Biochemist: The target is a Roadblock/LAMTOR2 domain-containing protein from Burkholderiaceae.

Target sequence: MNAPASSPVPAELAHAASAVLARYAQTLPELSAATLATLDGFTIASALDPARYSPTRLSAMTSTVMSVVRALGREVRFNTCNRLVLETDGGTMVFQPVGRSAIVQLCMTTGHGALLGRALWETSRIAEELAALPALSLLDAPA

Starting minibinder: SPEAVEVLTIRIEAFEIIKPALEKELEEVKKSDSPGREEKIRLAKVAIDHIRKSIAKLKRILKQQ

Co-folded model of the target and the binder:
């Protein structure tokens, strides 16, 4: 017998994380989508245009991509994955762990080359602020 | 829950897109003489195996929803 596939997201965390993402979405014009998700792919919070993006799809895809990345890291005996960066012709996607149990995913409309460094710096700022949320510990509750 | 079914379905779909792309890359690397060939082959096989196992697990969970 398997547990239900649902993973409730603590409301306090969802509210706090949504406020953080909304603030960055208002101040970073190149940020086209931001999603915080659990490792199992459930959306904790998002800041995006739902006509352009599905928060559920981005969260599920984030979980999928990062599970492969983490399996590769384990094979080469790395302890952590600091971030994953996908450069495309339309922009940059960044995936970064937040604490032990969540991943932030950002879609940024950046040009190739010089703007990548800015995107990584902004991603680190966002991830650090999310990781500092006291409510994030609710995802790490003891078994 | 409807959310859990949607998440599981999307995860399975994403894995099923990634797996054949990696299998194609593995075959190209096997035919190449590129630097780091053997390590690339080994890591590609690890990723493909993880994906295969993940799809099977997620499909089992989805079937029980």
């Amino acid at each position: 017998m398997n547990a239900p596939a649902s993973s409730p997201v603590p409301a306090e965390l969802a509210h706090a994380a949504s406020a953080v993402l909304a603030r960055y979405a208002q101040t970073l014009p190149e940020l086209s989508a931001a999603t915080l998700a659990t490792l199992d792919g459930f959306t904790i919070a998002s800041a995006l245009d739902p006509a352009r993006y599905s928060p559920t799809r981005l969260s599920a895809m984030t979980s999928t991509v990062m599970s492969v990345v983490r399996a590769l890291g384990r094979e080469v005996r790395f302890n952590t994955c600091n971030r994953l960066v996908l450069e495309t012709d339309g922009g940059t996607m960044v995936f970064q762990p937040v604490g032990r149990s969540a991943i932030v995913q950002l879609c940024m409309t950046t040009g190739h080359g010089a703007l990548l460094g800015r995107a990584l710096w902004e991603t680190s700022r966002i991830a650090e602020e999310l990781a500092a949320l006291p409510a994030l510990s609710l995802l790490d509750a003891p078994a | 829950s409807p959310e859990a079914v949607e998440v599981l379905t999307i995860r399975i779909e994403a894995f099923e897109i990634i797996k054949p792309a990696l299998e194609k890359e593995l075959e190209e690397v096997k035919k190449s003489d590129s630097p780091g060939r053997e390590e690339k082959i080994r890591l590609a096989k690890v990723a493909i195996d993880h994906i295969r196992k993940s799809i099977a697990k997620l499909k089992r969970i989805l079937k029980q929803q």

Structural biologist: Every structure and outcome here is computed, and none is measured.

Biochemist: True or false: swapping the binder's Ala21 to Gly and Val46 to Ala strengthens binding.

Structural biologist: True, predicted binding improves, and this variant becomes the parent. Position 21, in the first helix, stays off the target. In the second helix, Ala46 gives up the target's Leu72 but keeps Glu75, whose backbone gains a hydrogen bond from binder Arg42. A smaller side chain may let the helix settle closer, though neither swap is tested alone.

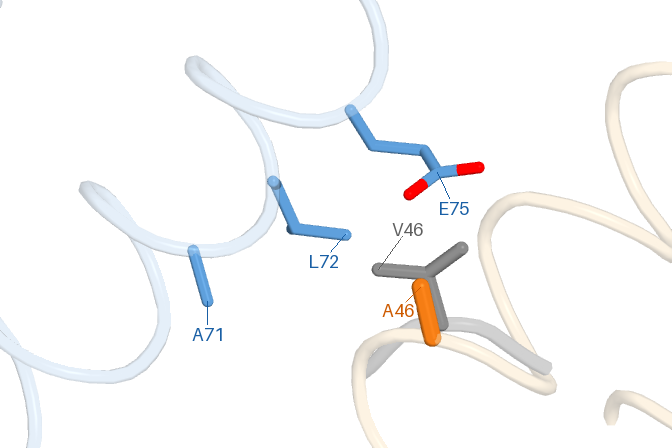
Val46 to Ala near target Leu72 and Glu75, with the old side chain gray, the new one orange and target residues blue. In every panel, a dashed line is a polar contact in that particular model; the text follows the consensus of the predictions, so the two can differ.

Biochemist: Does a variant with Glu6 to Arg, Ile10 to Tyr, Phe15 to Gln and Gln65 to Arg gain or lose affinity?

Structural biologist: It loses heavily in the prediction, with no reliable docking. The parent's Glu6 rests against target Thr56, Ile10 against Thr56, Arg57 and Ala60, and Phe15 against Thr64 and Val68; terminal Gln65 is free. Crowding at 10 or lost hydrophobic contact at 15 could be responsible.

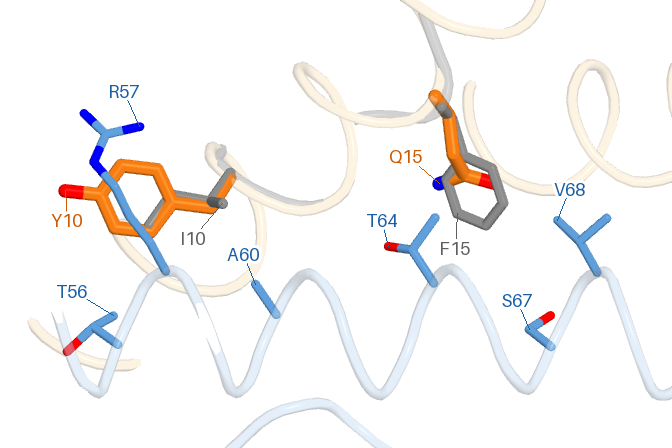
Ile10 to Tyr and Phe15 to Gln beside target Thr56, Arg57, Ala60, Thr64 and Val68.

Biochemist: Do Glu6 to Asp, Phe15 to Gln, Ala46 to Val and His50 to Phe compromise recognition?

Structural biologist: Yes, severely, according to the prediction, which cannot place the binder with confidence. The parent's His50, in the second helix, hydrogen-bonds to target Ser67 and its backbone, which a phenyl ring cannot do. Phe15's ring also goes, so the blame is unclear.

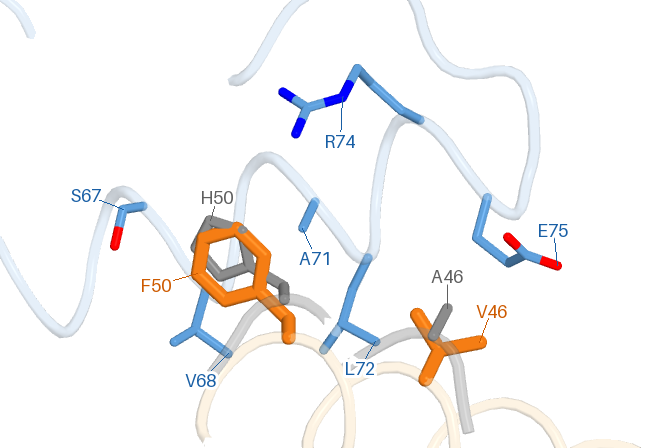
His50 to Phe and Ala46 to Val facing target Ser67, Val68, Leu72 and Glu75.

Biochemist: Is binding stronger with Ala4 to Met, Ala14 to Thr, Ile18 to Lys and Arg42 to Lys?

Structural biologist: No, predicted binding is much weaker, and the pose is uncertain. In the parent, Ala4 meets target Phe42, Ala14 sits against Thr64, and Ile18 grazes it. Larger or charged residues may fit poorly there, and lysine may not reproduce Arg42's salt bridge and backbone bond with target Glu75.

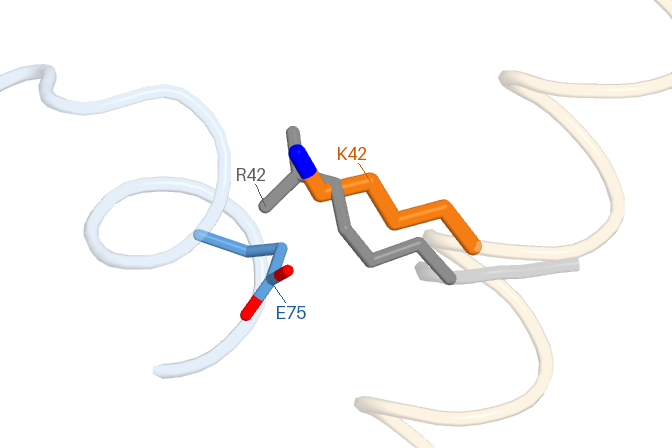
Arg42 to Lys beside target Glu75.

Biochemist: What happens to affinity with Glu6 to Ser, Ile10 to Val, Ala47 to Arg and Lys57 to Ile?

Structural biologist: Predicted affinity falls sharply, and no dependable pose emerges. Lys57 has no lasting contact, but the shorter residues at 6 and 10 may lose their hold around target Thr56. Ala47 faces target Leu72 from the second helix, plausibly a poor place for a long, charged side chain.

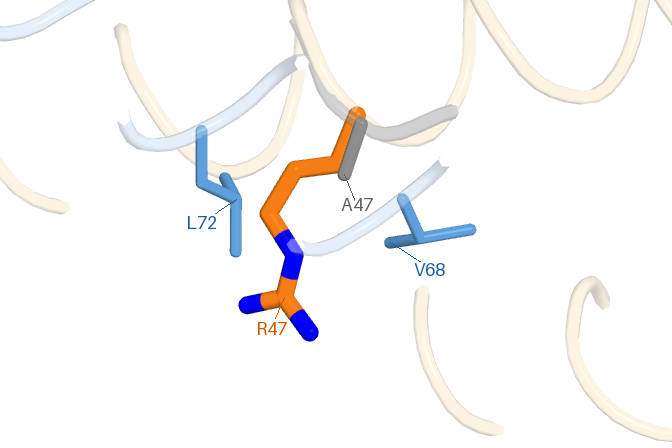
Ala47 to Arg, overlaid on the earlier design's pose, near target Val68 and Leu72.

Biochemist: Do Phe15 to Tyr and Glu39 to Asp harm recognition?

Structural biologist: No, modelled recognition is about the same, and the parent stays. Tyr15 keeps the contacts with target Thr64 and Val68 and adds a hydrogen bond to Ser67. Asp39, in the second helix, loses a faint touch on target Val76. An added hydrogen bond need not bring a net gain.

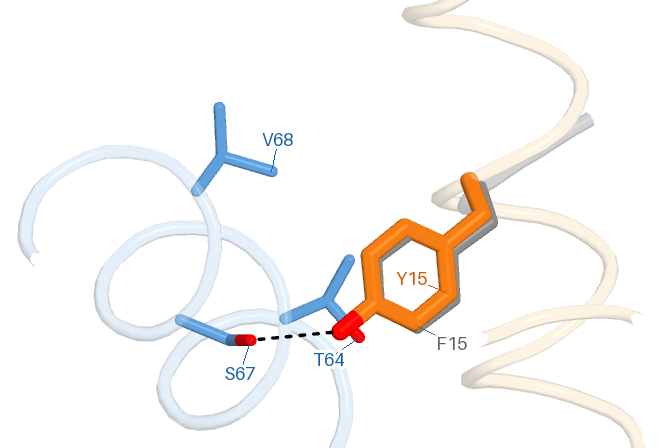
Phe15 to Tyr beside target Thr64, Ser67 and Val68.

Biochemist: True or false: Ile61 to Asn strengthens binding.

Structural biologist: False; predicted binding is essentially unchanged. Neither residue, late in the second helix, holds on to the target, which probably explains the tolerance.

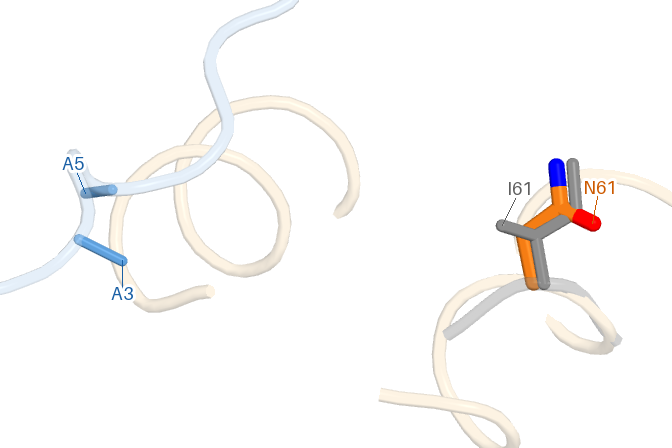
Ile61 to Asn, shown with target Ala3 and Ala5.

Biochemist: Do Arg11 to Met and Ile61 to Val raise or lower affinity?

Structural biologist: They lower predicted affinity greatly, leaving no trustworthy pose. Arg11, in the first helix, lies against target Asp40 and Ala60 and hydrogen-bonds to Ser63 and the Asp40 backbone. Methionine's side chain cannot donate those bonds. Since position 61 tolerates asparagine, losing the arginine is the likelier cause.

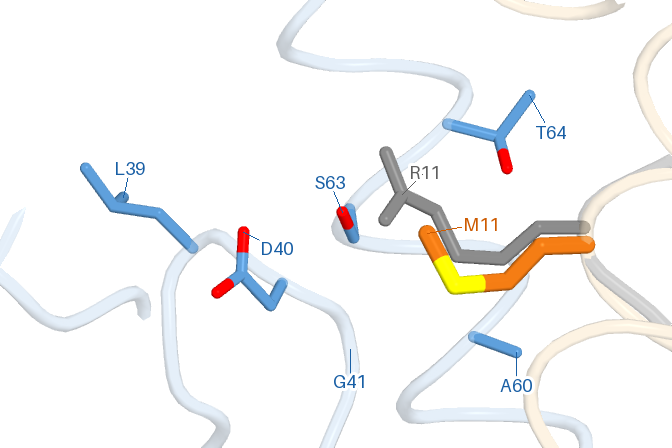
Arg11 to Met, overlaid on the earlier design's pose, near target Asp40, Ala60 and Ser63.

Biochemist: Does Ile10 to Thr compromise recognition?

Structural biologist: Yes, predicted recognition suffers. Threonine still meets target Arg57 and Ala60 but no longer reaches Thr56. This patch seems to suit isoleucine's longer, nonpolar side chain.

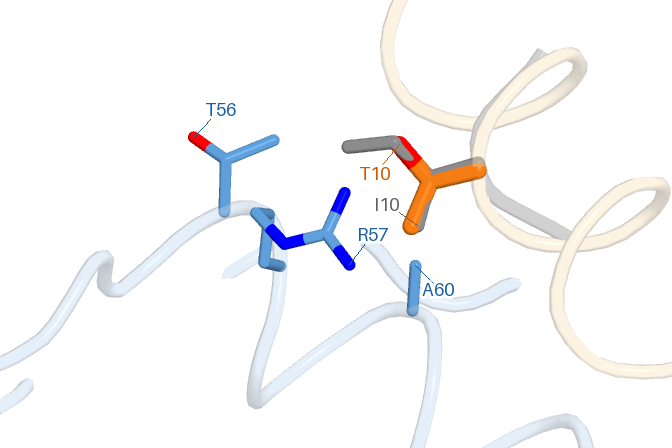
Ile10 to Thr facing target Thr56, Arg57 and Ala60.

Biochemist: Does Glu39 to Leu strengthen binding?

Structural biologist: Yes, predicted binding improves, making this the new parent. Leucine only brushes target Val76, as glutamate does, and binder Arg42 loses some packing against target Glu75, so the contacts don't explain the gain. Removing a negative charge near Glu75 might help.

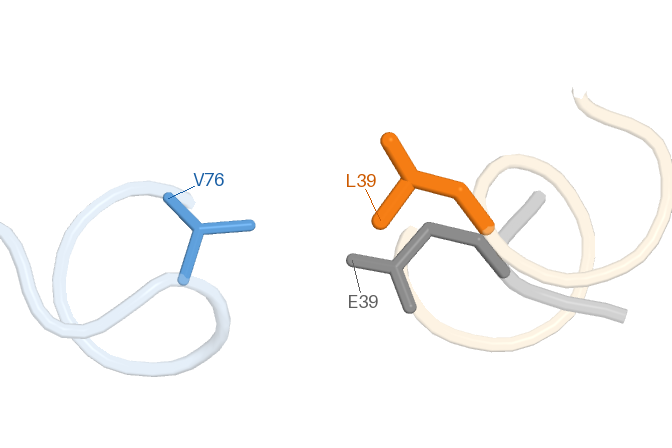
Glu39 to Leu near target Val76.

Biochemist: Does the Ile61 to Leu variant gain or lose affinity?

Structural biologist: Neither; computed affinity holds level, and the swap is not kept. Leucine, like isoleucine, makes no persistent contact with the target.

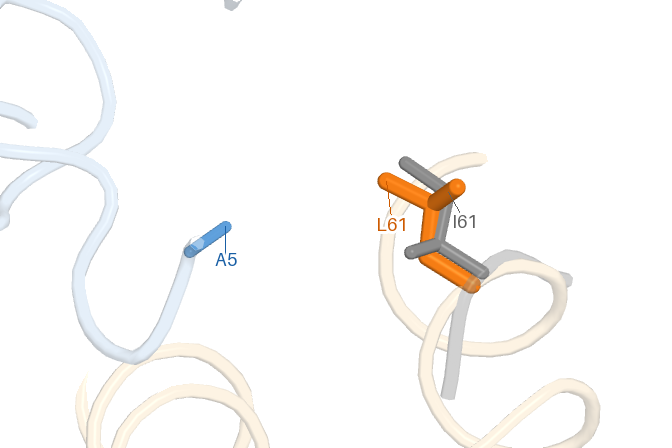
Ile61 to Leu, shown with target Ala5.

Biochemist: Is recognition impaired by Glu6 to Ile, Glu13 to His, Ala14 to Ser and Phe15 to Trp?

Structural biologist: Yes, the predicted loss is large, and the docking is unresolved. All lie along the first helix, where the parent's Glu6 meets target Thr56 and Glu13 just reaches Arg57. Losing that negative charge, making position 14 polar against target Thr64, or forcing a larger ring against Val68 could each contribute.

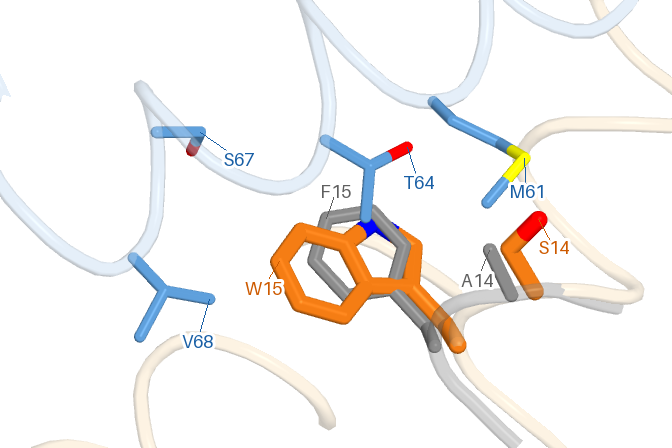
Phe15 to Trp and Ala14 to Ser near target Met61, Thr64, Ser67 and Val68.

Biochemist: True or false: Ser1 to Asp, Ala4 to Leu, Leu43 to Ile and His50 to Phe strengthen binding.

Structural biologist: False; predicted binding weakens. Position 1 stays free, Leu4 sits more fully against target Phe42, and Ile43 adds Val76 to its contacts with Leu72 and Glu75. Binder Arg42 and Ala47 gain packing too. But Phe50, while still touching target Ser67, Val68 and Ala71, loses the hydrogen bonds to Ser67, and Arg42 loses its bond to the Glu75 backbone. The extra packing apparently fails to repay those losses.

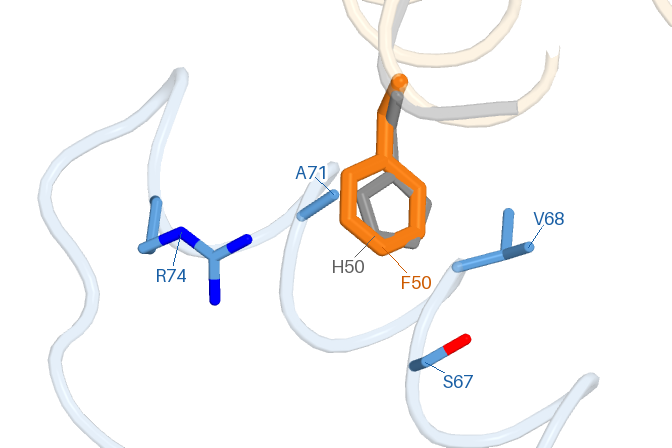
His50 to Phe beside target Ser67, Val68 and Ala71.

Biochemist: How does affinity respond to Leu8 to Tyr, Val29 to Ala, Ser34 to Ala and Ile61 to Leu?

Structural biologist: Predicted affinity rises, and all four swaps enter the parent. Tyr8, in the first helix, reaches target Phe42, which leucine does not, and binder Arg11 gains steady hydrogen bonds to target Ser63 and Thr64. The other swapped positions remain off the target, and Leu61 alone is neutral. The aromatic contact is a plausible cause, but it is not isolated.

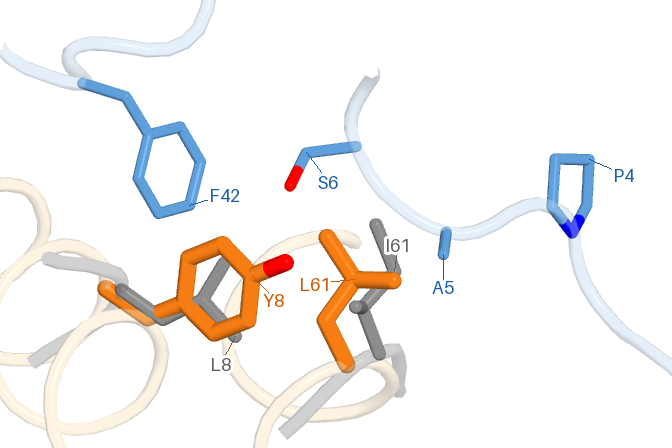
Leu8 to Tyr and Ile61 to Leu, shown with target Pro4, Ala5, Ser6 and Phe42.

Biochemist: Do Ala4 to Asn, Val7 to Lys, Glu13 to Asp and Phe15 to Gln compromise recognition?

Structural biologist: Yes, drastically in the prediction, with no convincing placement. The parent's Ala4 and Val7 cover target Phe42, Val7 also meets Gly41, and Phe15 covers Val68. Polar replacements probably suit these surfaces badly, and the shorter Asp13 may miss the salt bridge to target Arg57.

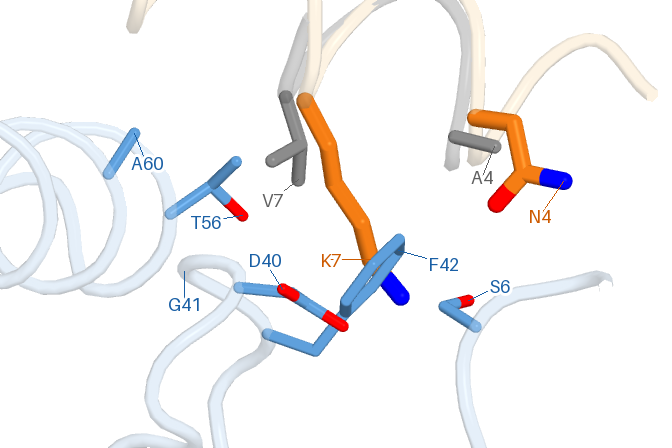
Val7 to Lys and Ala4 to Asn, overlaid on the earlier design's pose, near target Gly41 and Phe42.

Biochemist: Is binding stronger with Arg11 to Trp?

Structural biologist: No, predicted binding is far weaker. Tryptophan keeps the bond to the target's Asp40 backbone and lies against Asp40, Ser63, Thr64 and Ser67. However, it loses Ala60 and the hydrogen bonds to Ser63 and Thr64, while binder Tyr8 comes off target Phe42. As the methionine variant also suggests, this polar site seems to need arginine's charge and multiple donors more than bulk.

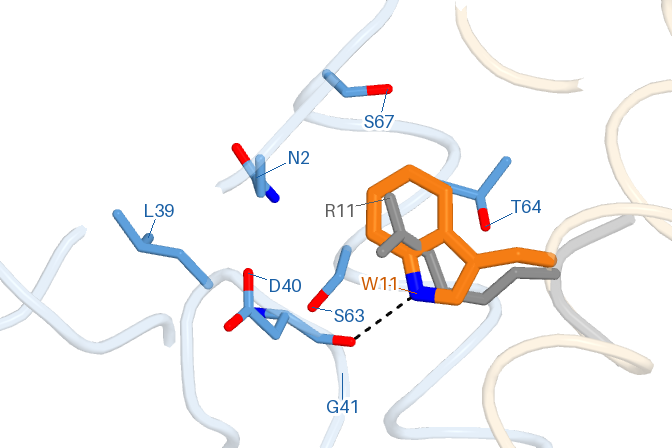
Arg11 to Trp among target Asp40, Ser63, Thr64 and Ser67.

Biochemist: Which design is best overall?

Structural biologist: The one carrying Tyr8, Gly21, Ala29, Ala34, Leu39, Ala46 and Leu61. It is predicted to bind far better than the start, with a confidently modelled interface.

Final sequence: SPEAVEVYTIRIEAFEIIKPGLEKELEEAKKSDAPGRELKIRLAKAAIDHIRKSIAKLKRLLKQQ

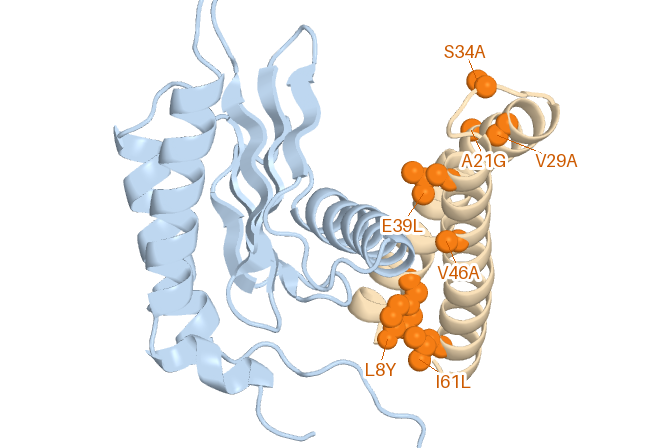
The final complex, with the target pale blue, the binder pale orange and side chains that differ from the start as orange spheres.

Biochemist: What does this target want from a binder?

Structural biologist: The predictions favor nonpolar packing held in place by specific polar bonds. On the binder's first helix, single swaps support arginine at 11, bonding to target Asp40, Ser63 and Thr64, and isoleucine at 10, spanning Thr56, Arg57 and Ala60. The best design also surrounds target Phe42 with Ala4, Val7 and Tyr8, pairs Glu13 with target Arg57, and sets small Ala14 and aromatic Phe15 against target Thr64, with the ring reaching Val68.

On the second helix, they favor Arg42 and small Ala46 at target Glu75, hydrophobic Leu43 and Ile51 at target Leu72 and Val68 respectively, and His50 bonding to target Ser67. Leucine beats glutamate at 39, while 61 is permissive.

They argue against replacing Arg11 or shrinking Ile10 to threonine. Less certainly, because those swaps come in groups, they disfavor glutamine at 15, charged residues at 7 or 47, and trading His50's hydrogen bonds for more packing.